The surface we are looking at belongs to a bacterial VOC family protein. It is made largely of loops, with some helix and a little strand, and it mixes charged side chains with hydrophobic ones. A 63-residue minibinder covers it, mainly with its second helix.

Here is the target: MKRNLQYEFHHFGIPLQDGRCEGTFSEKAGMLTSDNPGKFKVQWHRFTDDSPLHPLLKTVPHVAFKVDNLSAAIRDEDIILGPYEPIDDYFVAVINDAGVPIELIQTTLTDEELWERARTGKGSLYRK

And here is the starting binder: SKRKEEKEELERKLKELKEELKALKKALKDADGEEKEEIKDKIADAKVYISVTEDKLDRVENN

Computed backbone of the complex, before any changes:
């Protein structure tokens, strides 16, 4: 475990094999994302046939954590996506931890700032 | 134009970062103890900035 890293649970991401997924589309990732409107932090993803994402992301649920130091958190890890900056000041990478995709997020944005930037189209909302 | 200037700045930053990564990897070979771990942290940082910069370049080029 990385020294003194703080990991804060952020959400689960559930890949849908079929069915409908209303939400925000990332053309680069070939992925639709919808959020759970209730109290449970779950996102739902549907993928186009030509999505370039790693197979684990398209087939295995992932767990996302906020971290205070992304580079330290991914050091010596098996990175399967990113790092990249989908929204200005919001950094993301996904690692493969023994067959489980773990999304790691580093940001200083508050939830309100994140929503405002997402609403105004600054940067991509979703991981590549 | 602004987009051309942004692309050139990103390319310049990427070149500098890759040169820094190469130098860090070379320094790692001669390091031990705490210095080795510090250099590994710097390498991890450089790799993050390189990946982010490459993604931004891709977005500027394929906008």
């Amino acid at each position: 475990m990385k020294r003194n890293l703080q990991y804060e649970f952020h959400h689960f991401g559930i890949p849908l094999q079929d069915g409908r997924c209303e939400g925000t589309f990332s053309e680069k990732a070939g992925m639709l994302t919808s959020d759970n409107p209730g109290k449970f932090k779950v996102q739902w993803h549907r993928f186009t046939d030509d999505s370039p994402l790693h197979p684990l992301l398209k087939t295995v649920p992932h767990v996302a954590f906020k971290v205070d130091n992304l580079s330290a958190a991914i050091r010596d890890e098996d990175i399967i996506l990113g790092p990249y900056e989908p929204i200005d000041d919001y950094f993301v990478a996904v690692i493969n931890d023994a067959g489980v995709p773990i999304e790691l997020i580093q940001t200083t944005l508050t939830d309100e700032e994140l929503w405002e930037r997402a609403r105004t189209g600054k940067g991509s909302l979703y991981r590549k | 134009s602004k987009r051309k200037e942004e692309k050139e700045e990103l390319e310049r930053k990427l070149k500098e970062l890759k040169e820094e990564l190469k130098a860090l990897k070379k320094a790692l070979k001669d390091a031990d103890g705490e210095e080795k771990e510090e250099i590994k942290d710097k390498i991890a940082d450089a790799k993050v900035y390189i990946s982010v910069t490459e993604d931004k370049l891709d977005r500027v080029e394929n906008n």

Every structure and binding effect we discuss is computed, not measured. Substitutions are always in the binder, and each mutant is compared with the parent sequence, meaning the best design so far.

## Mutant 1: D45E

We begin on the second helix, where D45 hydrogen-bonds to the target's S71. Lengthened to glutamate, the design is predicted to bind better, and D45E enters the parent sequence. Curiously, E45 only grazes S71. The charge is kept and the hydrogen bond lost, so the contacts don't explain the gain.

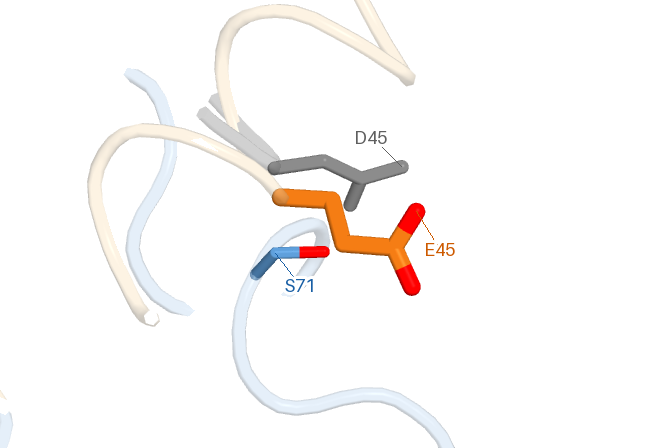
D45E beside the target's S71, with the old side chain gray, the new one orange and target residues blue. Only one of the repeated predictions is pictured each time, with dashes for its possible hydrogen bonds; the discussion ignores those that don't recur across predictions.

## Mutant 2: E37K

E37, earlier in that helix, rests against the target's M1 and forms a salt bridge with its R75. Reversing the charge gives worse predicted binding. The lysine merely brushes the target's K2, and we have probably traded an attraction for a positive charge among positive neighbors.

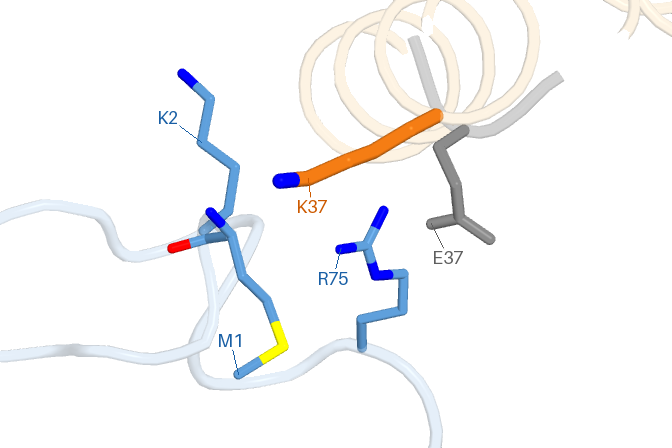
E37K with the target's M1, K2 and R75.

## Mutant 3: V52A/D55I

The binder's V52 lies against the target's P83, Y84 and F91, while its D55 pairs with the target's K28 and touches Y84. This mutant is predicted to bind far worse, with no reliable placement on the target. Shrinking a hydrophobic contact and removing a salt bridge could each hurt, and we cannot divide the blame.

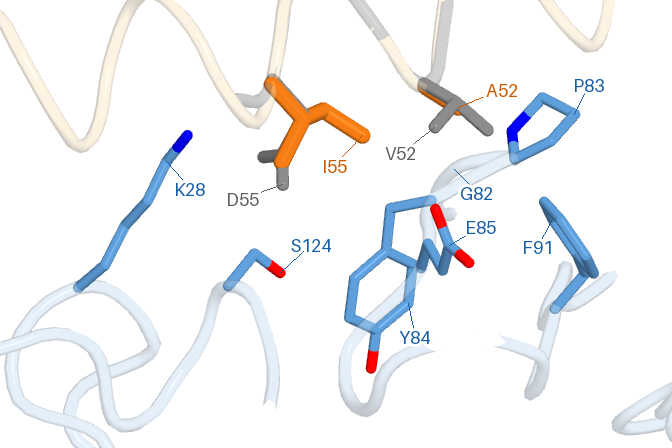
V52A/D55I laid onto the parent's pose, near the target's K28, P83, Y84 and F91.

## Mutant 4: E37N

Now E37, the partner of the target's M1 and R75, becomes a neutral amide. The prediction is worse binding. Asparagine makes no lasting contact with the target. Taken with the lysine, this suggests that the acid contributes something, and simply avoiding a positive charge is not enough.

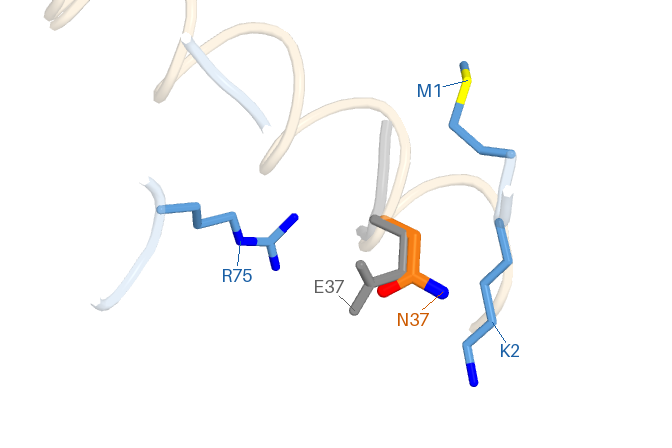
E37N with the target's M1, K2 and R75.

## Mutant 5: E45M

E45 makes only glancing contact with the target's S71. With methionine there, the design is predicted to bind far worse, and the model cannot settle on a bound arrangement. So light a contact doesn't account for that, though the charge or polarity may matter.

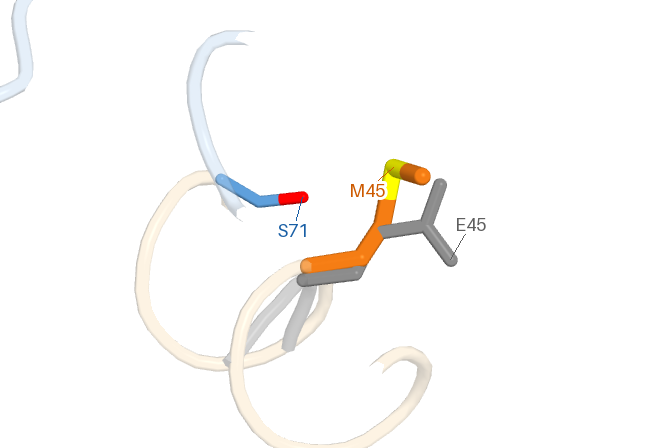
E45M beside the target's S71.

## Mutant 6: K40Q/K56L

The binder's K40 leans on the target's R75 despite their like charges, and its K56 lies along the target's E85 in a salt bridge. Predicted binding is far worse, with no dependable pose. Losing that bridge may outweigh any relief from repulsion, but neither substitution is tested alone.

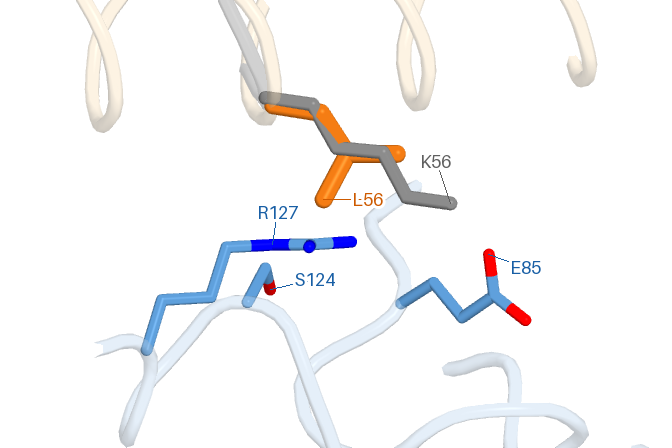
K56L laid onto the parent's pose, with the target's E85, S124 and R127.

## Mutant 7: K42E/E45D

K42 has no consistent target contact, and E45 just reaches the target's S71. Together, these substitutions are predicted to bind worse. D45 regains its hydrogen bond to S71, E42 stays out of contact, and the binder's R59 moves off the target's K28. That fits the earlier preference for glutamate at 45, although K42E may contribute.

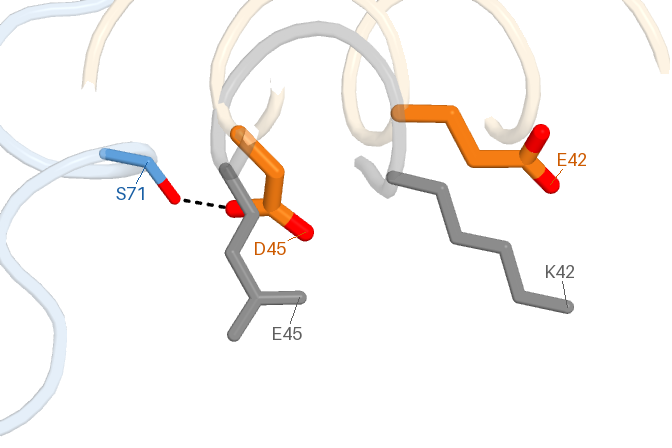
K42E/E45D, with the target's S71.

## Mutant 8: V48H

V48 sits mid-helix against the target's S71 and P83. Histidine here is predicted to bind worse. It extends to the target's L70 and F91 as well, but the binder's A44 loses its contact with S71, and its R59 no longer rests on the target's K28. A rigid, polar ring may suit this largely hydrophobic patch poorly.

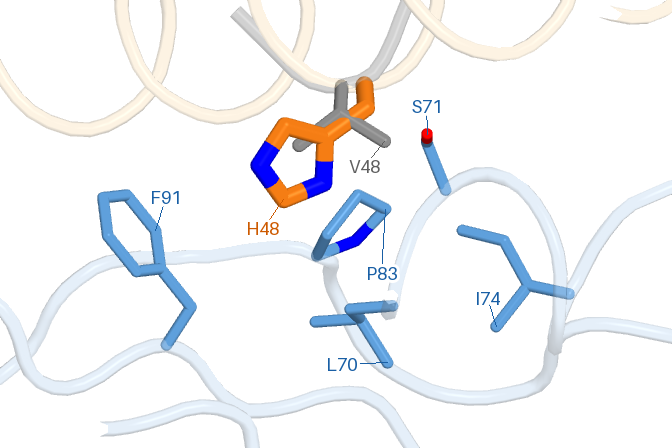
V48H among the target's L70, S71, I74, P83 and F91.

## Mutant 9: E38M/R59W

E38 makes no regular contact. R59, near the binder's end, touches the target's S124, L125 and the like-charged K28. The pair is predicted to bind better, and both join the parent sequence.

M38 remains out of contact, while W59 spreads over the target's E27, K28, L125 and Y126. The binder's D55 gains a hydrogen bond to Y126, its K56 reaches L125 and its V52 reaches the target's E85, though its D58 loses a salt bridge to K28. Replacing a repelled charge with a broad aromatic face is a plausible explanation, but we haven't separated it from E38M.

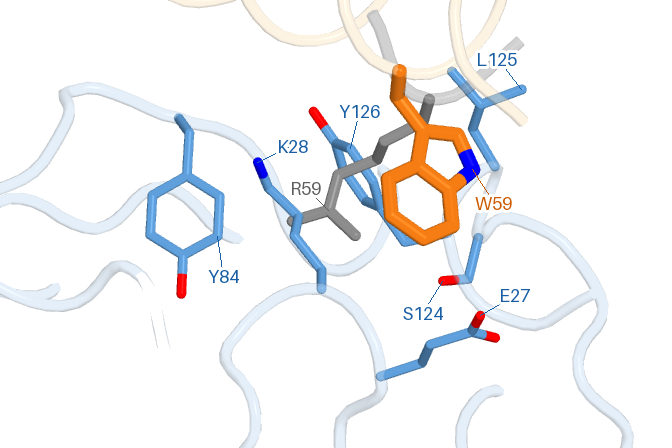
R59W with the target's E27, K28, Y84, S124, L125 and Y126.

## Mutant 10: E6R/W59F

E6, on the first helix, forms a salt bridge with the target's K128, and W59 covers the target's E27, K28, L125 and Y126. We get worse predicted binding. R6 finds no stable partner, F59 keeps only Y126, and the binder's V60 leaves L125. The smaller ring, the lost bridge or both could be responsible.

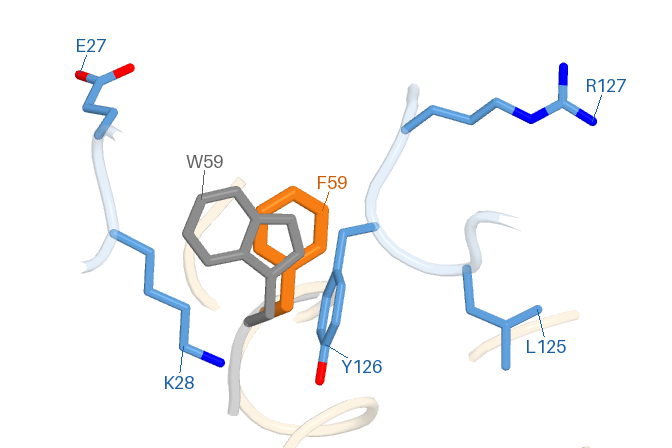
W59F with the target's E27, K28, L125, Y126 and R127.

## Mutant 11: A27E

The binder's A27, also on the first helix, has no persistent target contact. Predicted binding is essentially unchanged, so the parent sequence keeps alanine. The glutamate finds no partner either, which probably explains the indifference. Farther off, the binder's D55 settles against the target's Y126, and its W59 hydrogen-bonds to the backbone of the target's L125, without evident benefit.

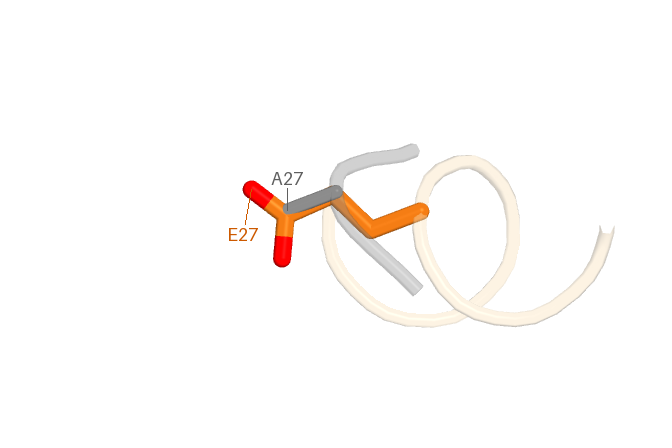
A27E, with no target residue close enough to draw.

## Mutant 12: V48M

We return to V48, which touches the target's S71 and P83. Methionine is predicted to bind better, and the parent sequence takes it on. M48 adds the target's L70 and F91. The binder's A44 now meets the target's R75 and its W59 bonds to the L125 backbone, while its V52 gives up P83 and E85. Histidine reached the same residues as methionine, so the advantage probably lies in a flexible, nonpolar chain that can adapt to the patch.

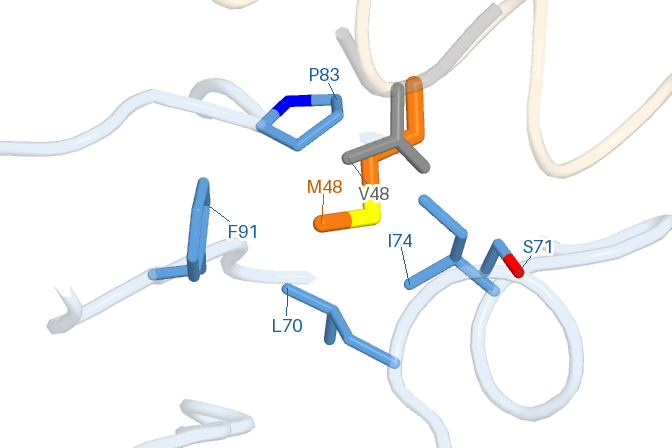
V48M among the target's L70, S71, I74, P83 and F91.

## Mutant 13: D41N

D41 forms a salt bridge with the target's R75. Its amide counterpart is predicted to bind far worse, and no convincing complex emerges. Asparagine has nearly the same shape as aspartate, which points to the negative charge as the important feature.

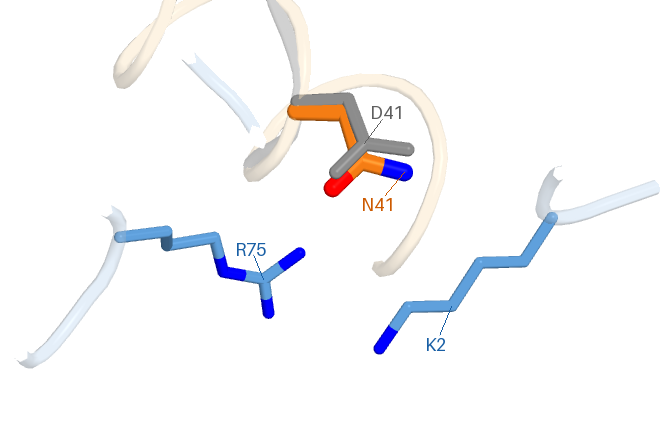
D41N laid onto the parent's pose, with the target's K2 and R75.

## Mutant 14: D55M

D55 pairs with the target's K28, lies against its Y84 and Y126, and hydrogen-bonds to Y126. For methionine, the prediction is worse binding. Only the Y84 contact survives. The binder's D58 picks up K28, but its W59 and V60 lose their hydrogen bond and contact, respectively, with the target's L125. The aspartate's polar interactions seem to help hold this end of the helix in place.

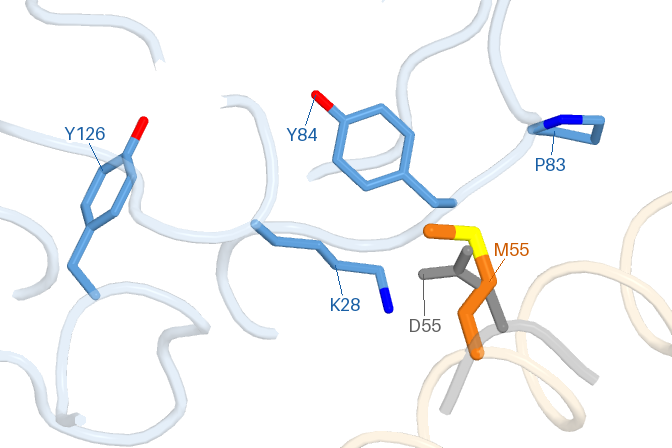
D55M with the target's K28, P83, Y84 and Y126.

## Mutant 15: A44I/K56A

A44 fits against the target's S71 and R75, while K56 touches the target's L125 and pairs with its E85. Here predicted binding is far worse, and the binder's position becomes uncertain. Isoleucine may crowd a tight spot, and alanine cannot make the salt bridge. Both mutants lacking K56 fare badly, but each carries a second substitution.

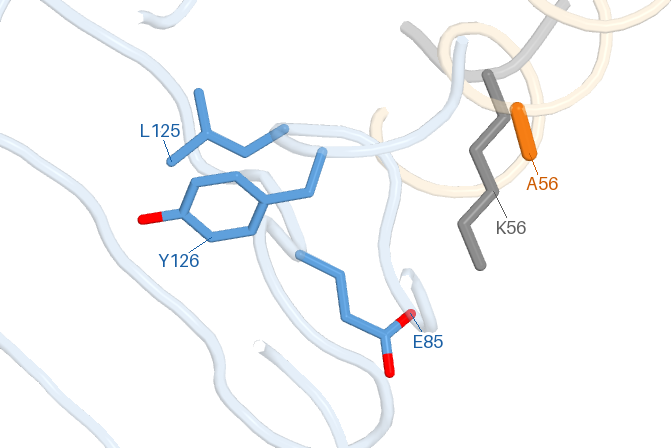
K56A with the target's E85, L125 and Y126.

## Mutant 16: M48F

M48 nestles among the target's L70, S71, P83 and F91. Phenylalanine is predicted to bind worse. It touches the same residues, and the binder's V52 regains P83, but its A44 loses S71, as happened with histidine. A stiff ring may prop the helix away from the surface, so hydrophobicity alone seems insufficient.

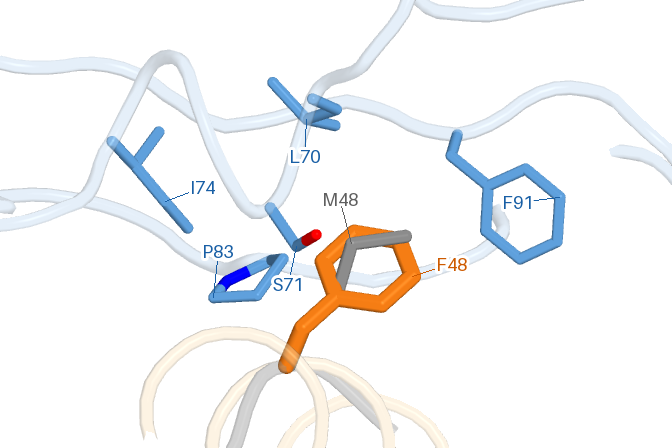
M48F among the target's L70, S71, I74, P83 and F91.

## Mutant 17: D41S

This time D41, the salt-bridge partner of the target's R75, becomes serine. The mutant is predicted to bind far worse, without a trustworthy pose. Like asparagine, serine can hydrogen-bond but is uncharged, which strengthens the inference that this site needs an acid.

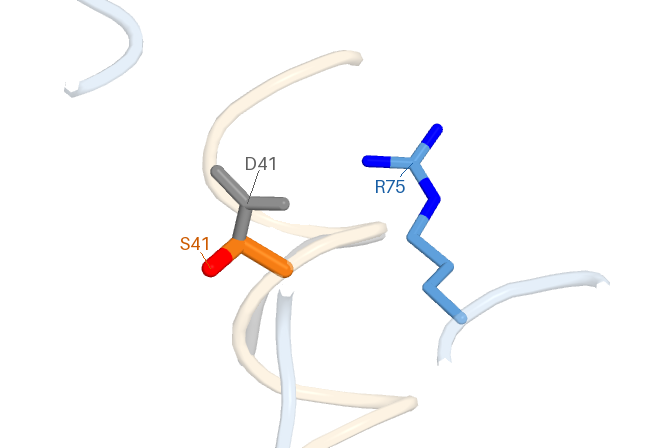
D41S laid onto the parent's pose, beside the target's R75.

## Mutant 18: E45L

Leucine replaces E45, which skims the target's S71. Far worse binding is predicted, and no well-defined pose results. Both acids work here and both hydrophobic residues do poorly, so charge or polarity probably matters, for reasons the contacts don't reveal.

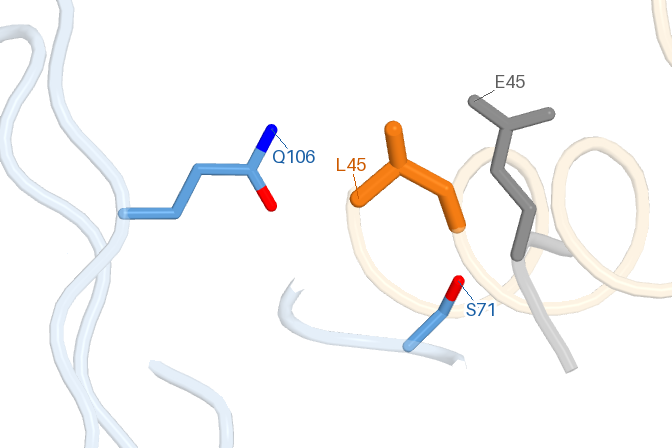
E45L with the target's S71 and Q106.

## What this target wants

The best design is mutant 12, carrying E38M/D45E/V48M/R59W. It is predicted to bind far better than the starting sequence, and its interface is modelled with confidence.

Here is its sequence: SKRKEEKEELERKLKELKEELKALKKALKDADGEEKEMIKDKIAEAKMYISVTEDKLDWVENN

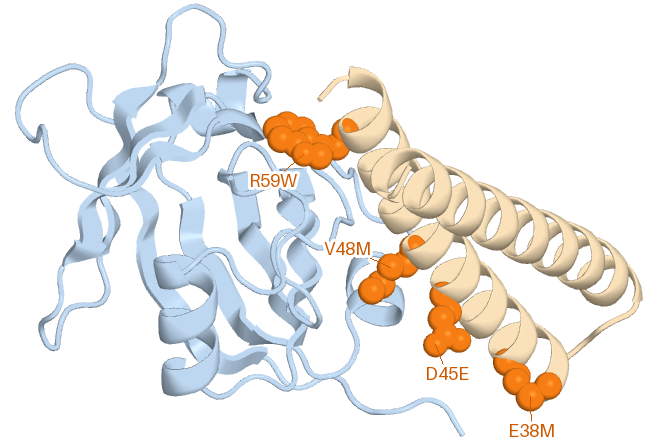
The final complex, with the target pale blue, the binder pale orange and side chains that differ from the start as orange spheres.

The predictions favor a helix with charged anchors on either side of a hydrophobic middle. At one end, they favor acids at binder positions 37 and especially 41, facing the target's R75. They also favor glutamate at 45, despite its slight contact.

In the middle, flexible methionine at 48 best suits the target's L70, P83 and F91. The binder's Y49 and V52 also touch F91, and its S51 hydrogen-bonds to the P83 backbone, though none of these is tested alone.

At the other end, the predictions favor aspartate at 55 for the target's K28 and Y126. They also support tryptophan at 59 against the target's L125 and Y126, lysine at 56 for its E85, and a small residue back at 44, although that evidence comes from paired substitutions.

What they warn against is removing the anchoring acids, making position 45 hydrophobic, or putting a rigid ring at 48, even when it touches more of the target.